A tyrosine on a helix of the Sophophora protein CG16985 is the most distinctive residue of this binding site. A 79-residue, three-helix minibinder gathered side chains from two of its helices around that ring.

Target sequence: MAAKKLGMDFVKQMSEYASGSNGFDRVLKMIKITGGGDGRAIGEFTVANEHLNRQGTLHGGLTATIVDNCTTYALMSKGSHPGVTANLNVSYIAAAKPGELIEIDCNTVRAGKKMAYLDCILRRKSDGKIIAKGGQVKYIQFDKEKLDF

Starting binder sequence: LQEEIERAKSVLRKLRRSAETYPEYLLSATVFLERALQEVTNTQKAAASGGMSEEEAKEDLRHIARSVEAFIKRELSKQ

In silico complex, binder last:
């Protein structure tokens, strides 16, 4: 029997699991996974009032959280340990305003034994304009632990 | 709190067993298990250090357990 690839349903389940917790990641409940698998995660959300900085545009910290979590979903869809962040980077290219639909497109650039390299682009869907570009380097080398806890 | 920890661990063992029984979802179950285990461990540490209240830790552990059980049920329904 052929090995099953991790598809969009898996990415969606990981997104729902993370955002459904009572922790910080609950701020991402608005994200709808629309595609991905096999190292990619594609999602979208509409900018709402709770997403704004004091200037009334998409909060840079929320964008960074999106990059952090969604690149991790992409990585996991490659079959990788979710790892821990070694570097998180975001370049803020344009402001996003309430009501705008933003597409999140994350990809696994490389997943080695020790390190994974991930990227992410946020675009406004109406005109394709890049809102932000980001990425993450994750440490993914973990000893396998027995399930006798 | 201890009861919630043991329940979460029990459900993680169930996930592992189900993955070994039905190879069609072995990969997805393995990756989810690693994420869920990481989160149980983190919650235990946060509660022990005072970085998370006991009630918050219980809620997180219940969420983990329910999520894993739902994942198992969804994946087994495909068999």
């Amino acid at each position: 029997m052929a090995a099953k690839k991790l598809g969009m349903d898996f990415v969606k389940q990981m997104s729902e699991y993370a955002s459904g917790s009572n922790g910080f990641d609950r701020v991402l409940k608005m994200i709808k996974i629309t595609g991905g698998g096999d190292g990619r995660a594609i999602g979208e959300f509409t900018v709402a009032n709770e997403h704004l900085n004091r200037q009334g545009t998409l909060h840079g910290g929320l964008t960074a959280t999106i990059v952090d979590n969604c690149t991790t979903y992409a990585l996991m869809s490659k079959g990788s340990h979710p790892g821990v962040t070694a570097n998180l980077n975001v370049s803020y290219i344009a402001a996003a305003k309430p009501g705008e639909l933003i597409e999140i497109d994350c990809n696994t650039v490389r997943a080695g034994k020790k390190m994974a390299y991930l990227d992410c682009i946020l675009r406004r869907k109406s005109d394709g304009k890049i809102i932000a570009k980001g990425g993450q380097v994750k440490y993914i080398q973990f000893d396998k632990e027995k399930l006798d806890f | 709190l201890q009861e919630e920890i043991e329940r979460a661990k029990s459900v993680l063992r169930k996930l592992r067993r189900s993955a070994e029984t039905y190879p069609e979802y072995l990969l997805s179950a393995t990756v989810f298990l690693e994420r869920a285990l990481q989160e149980v461990t983190n919650t235990q540490k946060a509660a022990a250090s005072g970085g998370m209240s006991e009630e918050e830790a219980k809620e997180d552990l219940r969420h983990i357990a329910r999520s894993v059980e739902a994942f198992i049920k969804r994946e087994l329904s495909k068999q």

Every structure here is a model, and every verdict on binding is a prediction drawn from such models, not a measurement.

In the starting design, target Tyr17 was surrounded by binder Phe32, Arg35 and Glu39 from helix 2 and His63, Ile64 and Ser67 from helix 3. Helix 2 also covered target Leu6, Phe10, Met14 and Met76 and reached the loop around His81. Helix 1, with help from helix 2, held Leu147 and Phe149 in the target's C-terminal tail. Each variant was built on and compared with the incumbent, the best design up to that point.

## Variant 1: positions 34 and 74

Glu34→His/Arg74→Asn ranked far worse than the starting design. Binder Glu34 had rested against target His81, and Arg74 against target Gln13. Both mutations removed a charge, but the variant could not be placed reliably on the target, so the loss could not be traced to either.

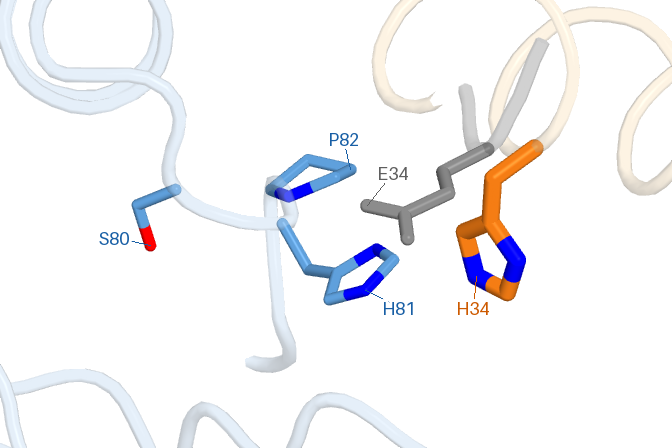
Glu34→His beside target Ser80, His81 and Pro82, with the old side chain gray, the new one orange and target residues blue, as in all close-ups. The close-ups each come from a single predicted structure, whose polar contacts are dashed; the discussion ignores those that don't recur across predictions.

## Variant 2: position 59

Glu59→Thr, in helix 3, was expected to reduce affinity greatly. The glutamate had formed a hydrogen bond with target Asn22. Threonine may be too short to reach that loop, though there was no dependable model to confirm this.

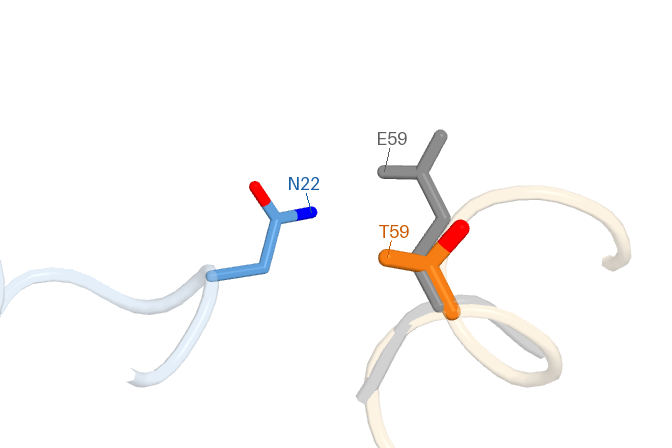
Glu59→Thr near target Asn22.

## Variant 3: positions 9 and 75

With Lys9→Thr/Glu75→Lys, predicted binding was reduced. Binder Lys9 had lain against target Phe149, and Glu75 had formed a salt bridge with target Lys4. Reversing that charge could turn attraction into repulsion, but the new arrangement was uncertain and neither mutation was tested alone.

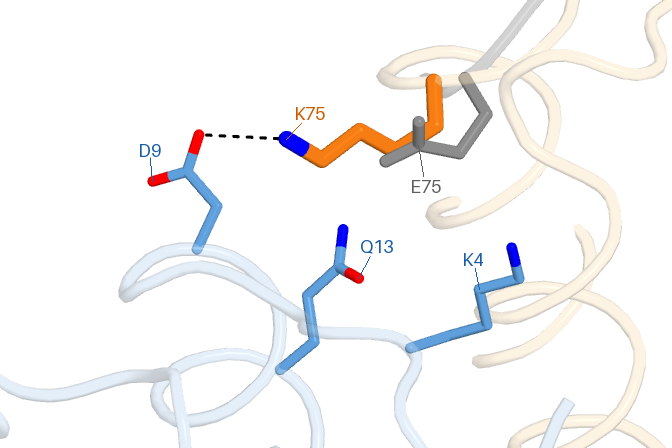
Glu75→Lys with target Lys4, Asp9 and Gln13.

## Variant 4: positions 9 and 63

Lys9→Glu/His63→Arg was a far poorer predicted binder. Binder His63 had hydrogen-bonded to the backbone of target Tyr17 while nestling against Tyr17, Gly20 and Ser21. A flexible arginine may fit there less well than a ring, or the loss may reflect Lys9's contact with target Phe149. No trustworthy structure emerged to help decide.

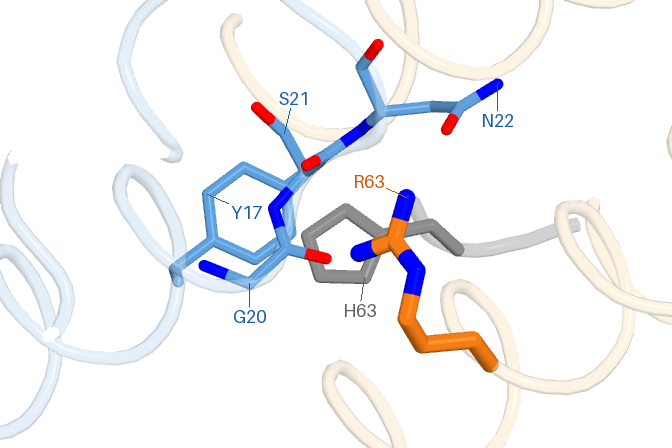
His63→Arg among target Tyr17, Gly20, Ser21 and Asn22.

## Variant 5: position 24

Glu24→Asp was expected to enhance affinity greatly and became the incumbent. Early in helix 2, the glutamate had only grazed target Met1 and Lys4, and the aspartate merely brushed Lys4. Farther along, binder Glu34 gained a hydrogen bond to target His81, contact with Phe142 and a salt bridge with Lys144. The benefit may therefore have been indirect, perhaps through a shift in how the helix sat.

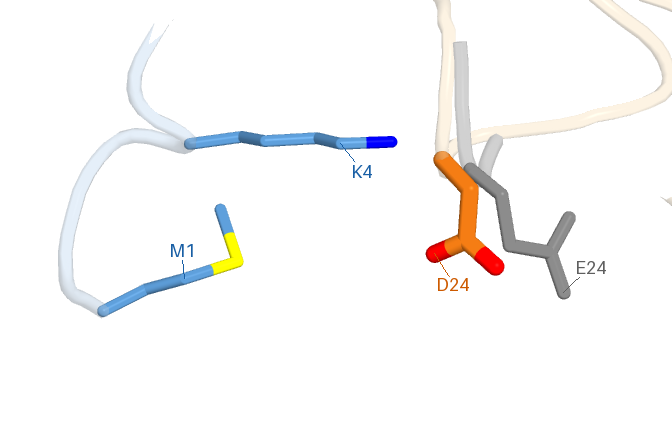
Glu24→Asp near target Met1 and Lys4.

## Variant 6: position 71

Phe71→His ranked far worse. The helix 3 phenylalanine had leaned on target Gln13, whereas histidine hydrogen-bonded to it, as did binder Arg74. Binder Glu34 meanwhile lost contact with target Leu147. Polar groups must shed water before they pair, so the new bonds may not have repaid the loss of a nonpolar ring.

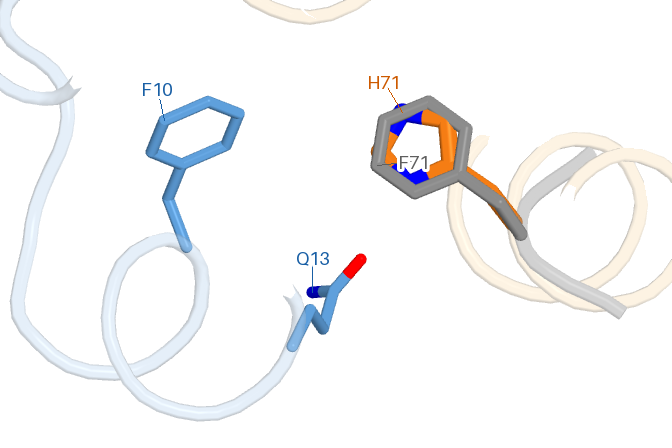
Phe71→His beside target Phe10 and Gln13.

## Variant 7: position 39

Glu39→Asp improved predicted binding and was carried forward. Both acids touched target Tyr17 and hydrogen-bonded to it, but with aspartate, binder Arg35 regained its contact with the ring. The shorter side chain plausibly kept the bond with less flexibility to lose, while leaving room for its neighbor.

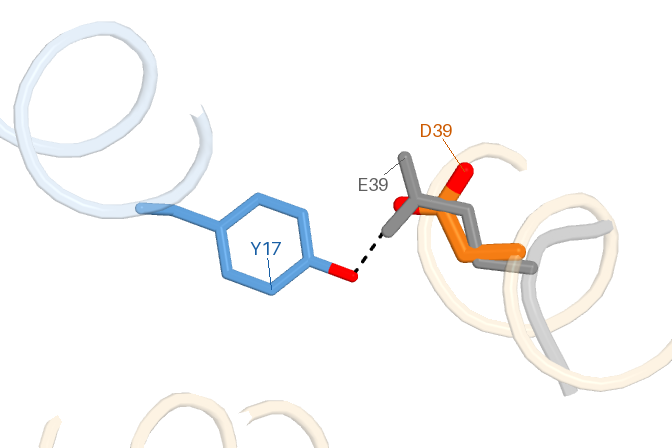
Glu39→Asp next to target Tyr17.

## Variant 8: position 37

Leu37→Lys gave a poorer predicted binder. Lysine kept the leucine's contact with target Phe149 and added a hydrogen bond to the backbone of target Lys144. However, binder Arg16 lost its bond to target Leu147, Leu33 lost contact with that residue, and Glu34 lost its bond to target His81. A charge at this helix 2 position seems to have unsettled the grip on the tail.

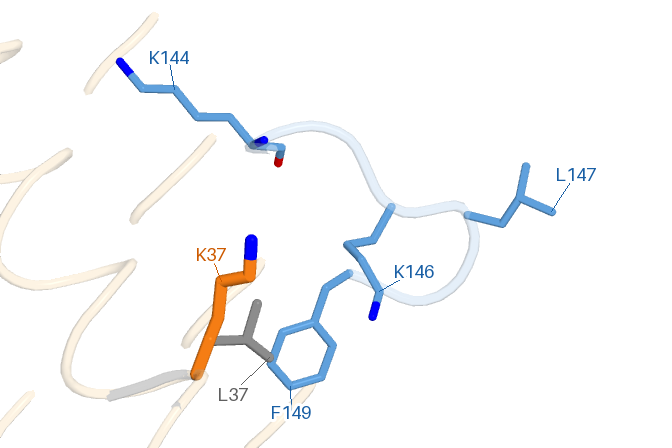
Leu37→Lys with target Lys144, Lys146, Leu147 and Phe149.

## Variant 9: positions 18 and 25

Ser18→Val/Tyr25→Leu ranked better, and both mutations joined the incumbent. Neither position, in helix 1 and helix 2 respectively, made lasting contact with the target before or after, so the interface did not explain the gain. Better packing within the binder is one possibility, with neither mutation separately creditable.

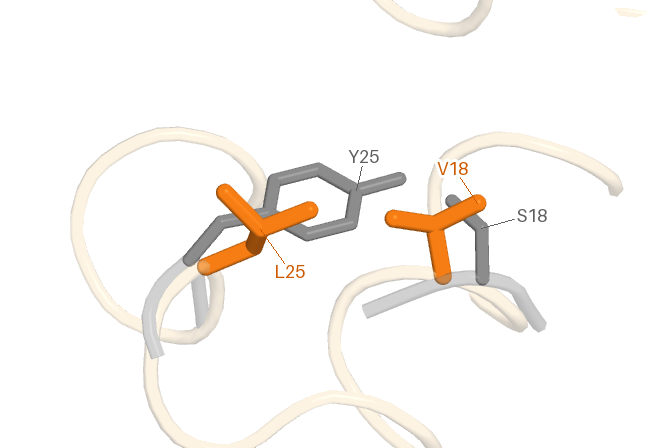
Ser18→Val/Tyr25→Leu, with no target residue near enough to draw.

## Variant 10: positions 12 and 36

Predicted binding was sharply reduced by Leu12→Arg/Ala36→Leu. Binder Leu12 had touched target Phe149; arginine kept that contact, bonded to the backbone of Leu147 and formed a salt bridge with Asp148. Binder Leu36 pressed on target Tyr17, which alanine had hardly reached. Yet binder Arg13 lost its packing against Phe149, and Arg16 lost its bonds to the tail's backbone. Either Arg12 displacing its neighbors or Leu36 crowding the tyrosine could have outweighed the new contacts.

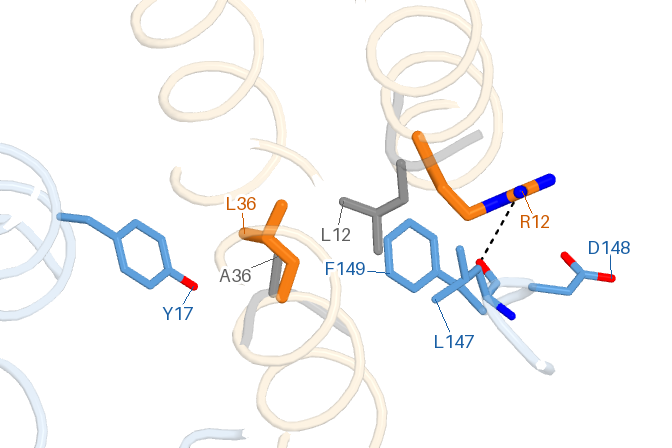
Leu12→Arg/Ala36→Leu with target Tyr17, Leu147, Asp148 and Phe149.

## Variant 11: positions 13 and 38

Arg13→Glu/Gln38→Ile was expected to reduce affinity. Binder Arg13 had lain along target Phe149 and bonded to its backbone, whereas glutamate only skimmed Leu147. Binder Gln38 had bonded to the backbone of target Gly83; isoleucine, whose side chain cannot do so, settled against His81. Binder Arg16 and Glu34 also lost their bonds to target Phe149 and His81, respectively. Lost hydrogen bonding is a likely cause, though either mutation could be responsible.

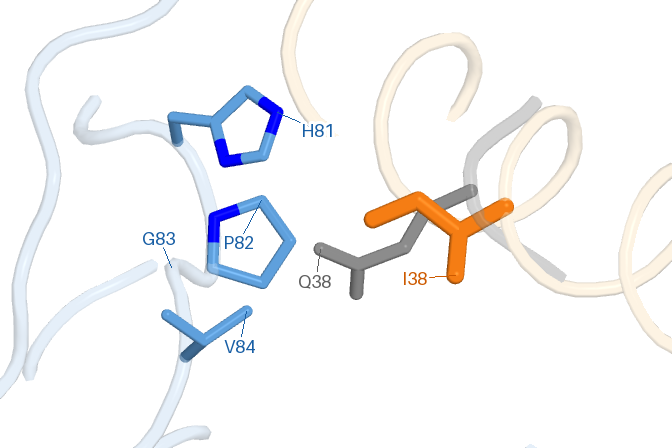
Gln38→Ile beside target His81, Pro82, Gly83 and Val84.

## Variant 12: positions 32 and 74

Phe32→Ala/Arg74→Met ranked far worse. Binder Phe32 had spanned target Met14 and Tyr17, while Arg74 was by then only at the fringe of target Gln13. Alanine would be expected to leave a hydrophobic gap, but with paired mutations and no reliable model of the complex, that remains an inference.

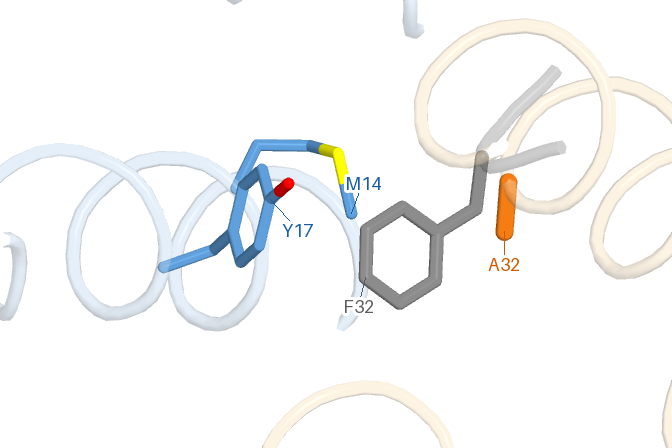
Phe32→Ala facing target Met14 and Tyr17.

## Variant 13: positions 27 and 32

Leu27→Trp/Phe32→Tyr made a much poorer predicted binder. Binder Leu27 had sat against target Leu6 and Gly79, whereas tryptophan lay against Ala3 and Lys4. Tyr32 kept the contacts with target Met14 and Tyr17. Farther away, binder Arg16 lost its bond to target Phe149, and Glu34 its bond to target His81. The bulky indole may not have fitted the leucine's place, although a cost from the added tyrosine hydroxyl cannot be excluded.

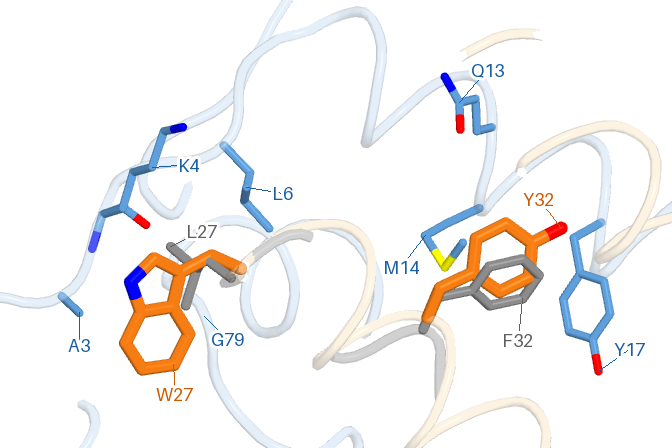
Leu27→Trp/Phe32→Tyr with target Ala3, Lys4, Leu6, Met14, Tyr17 and Gly79.

## Variant 14: position 30

Thr30→Tyr greatly reduced predicted binding. The helix 2 threonine had scarcely met target Lys144. Tyrosine reached target Leu147, but binder Glu34, one helical turn away, lost its hydrogen bond to target His81. The large ring may have intruded on space that the glutamate needed.

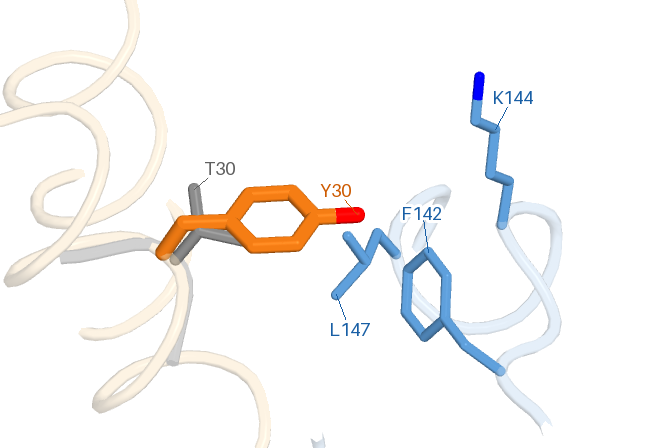
Thr30→Tyr near target Phe142, Lys144 and Leu147.

## Variant 15: positions 16 and 39

A large reduction in affinity was expected for Arg16→Tyr/Asp39→Met. Binder Arg16 had bonded to the backbone of target Leu147 and Phe149, and Asp39 to target Tyr17. Tyrosine cannot match arginine's spread of hydrogen-bond donors, and methionine is a weak acceptor, so both sites may have suffered. How this variant sat on the target was unresolved.

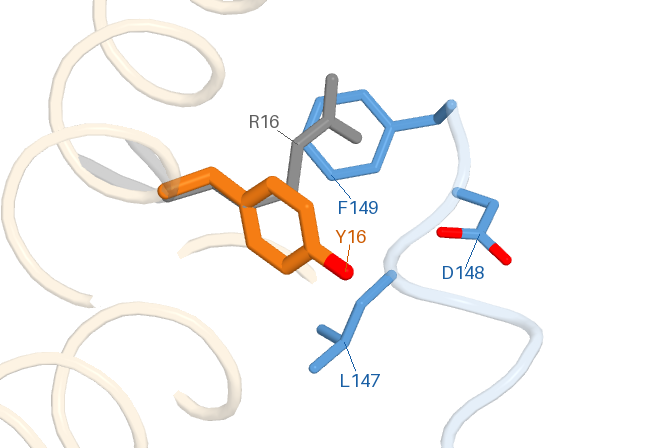
Arg16→Tyr, laid onto the earlier design's pose, with target Leu147, Asp148 and Phe149.

## Variant 16: position 64

Ile64→Trp ranked worse. Tryptophan retained the isoleucine's contact with target Tyr17 and extended to Ser21, while binder Asp60 gained a bond to the backbone of target Asn22. Across the interface, binder Arg16 lost its bond to target Phe149, and Glu34 lost its bond to target His81 and contact with Phe142. Extra bulk on helix 3 may have tilted the binder.

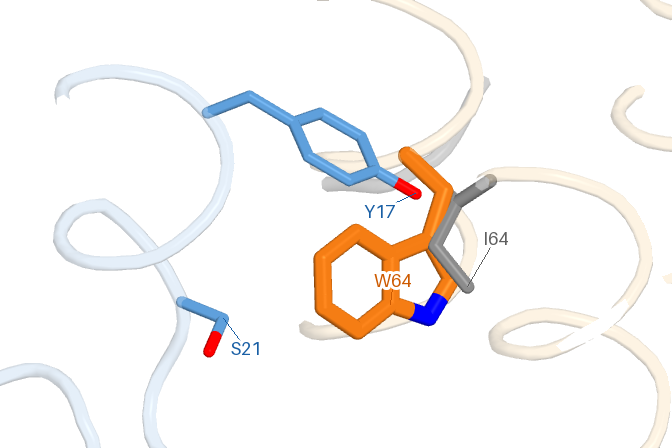
Ile64→Trp beside target Tyr17 and Ser21.

## Variant 17: position 63

His63→Tyr left predicted binding essentially unchanged, and the incumbent kept its histidine. Both rings lay against target Tyr17, Gly20 and Ser21 and bonded to the backbone of Tyr17. Tyrosine exchanged a backbone bond at target Ser21 for one at Glu16, apparently an even trade.

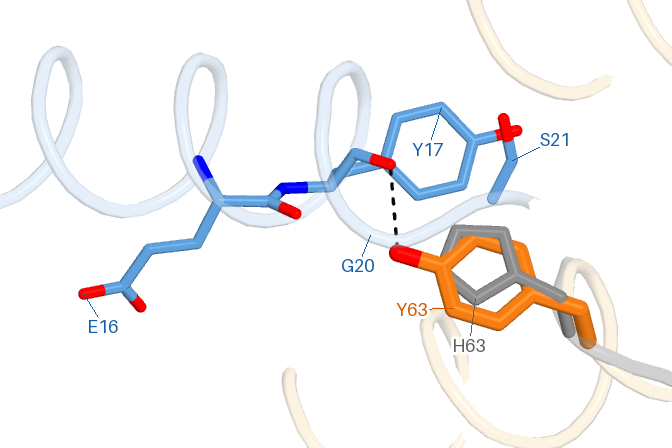
His63→Tyr among target Glu16, Tyr17, Gly20 and Ser21.

## The final design and what the target wants

The best design overall was variant 9, which carried Ser18→Val/Glu24→Asp/Tyr25→Leu/Glu39→Asp and ranked far better than the start.

Final binder sequence: LQEEIERAKSVLRKLRRVAETYPDLLLSATVFLERALQDVTNTQKAAASGGMSEEEAKEDLRHIARSVEAFIKRELSKQ

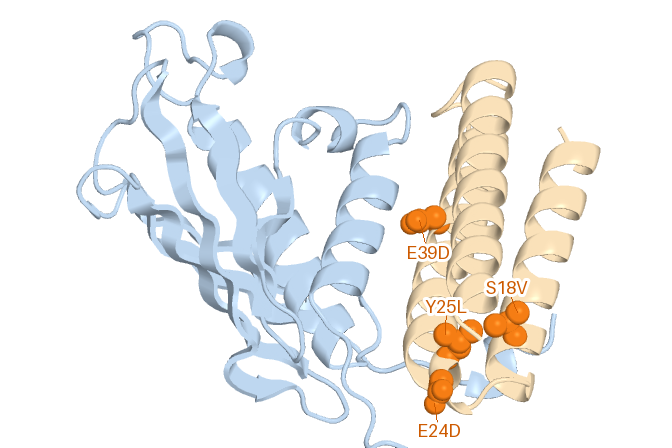
The whole final complex, with the target pale blue, the binder pale orange and side chains that differ from the start as orange spheres.

Around target Tyr17, the predictions favor a short acid at binder position 39, isoleucine over tryptophan at 64, and a ring that can hydrogen-bond, histidine or tyrosine, at 63, with Arg35 and Ser67 completing the enclosure. On the neighboring surface, they favor nonpolar side chains: binder Leu27, Val31 and Phe32 against target Leu6, Phe10 and Met14, and binder Phe71 against target Gln13. Of these nonpolar residues, only Phe71 was tested alone.

At the target's tail, the favored arrangement has binder Leu12, Leu33 and Leu37 covering Leu147 and Phe149, while binder Arg13 and Arg16 donate hydrogen bonds to the backbone. Between the two regions, it has an acid at binder position 34, joining target His81 and Lys144, and a glutamine at 38 for the backbone of target Gly83. The bond to His81 vanished in several poorer variants, which makes it worth watching. At or beyond the rim, the predictions prefer binder Asp24, the Val18 and Leu25 pair, and glutamate over threonine at 59, although these made little or no contact in the final model.

The predictions argue against large aromatics at binder positions 30 and 64, lysine at 37 and histidine at 71. A new contact is best judged by what happens across the whole interface, because local gains here often came with losses elsewhere and a worse ranking.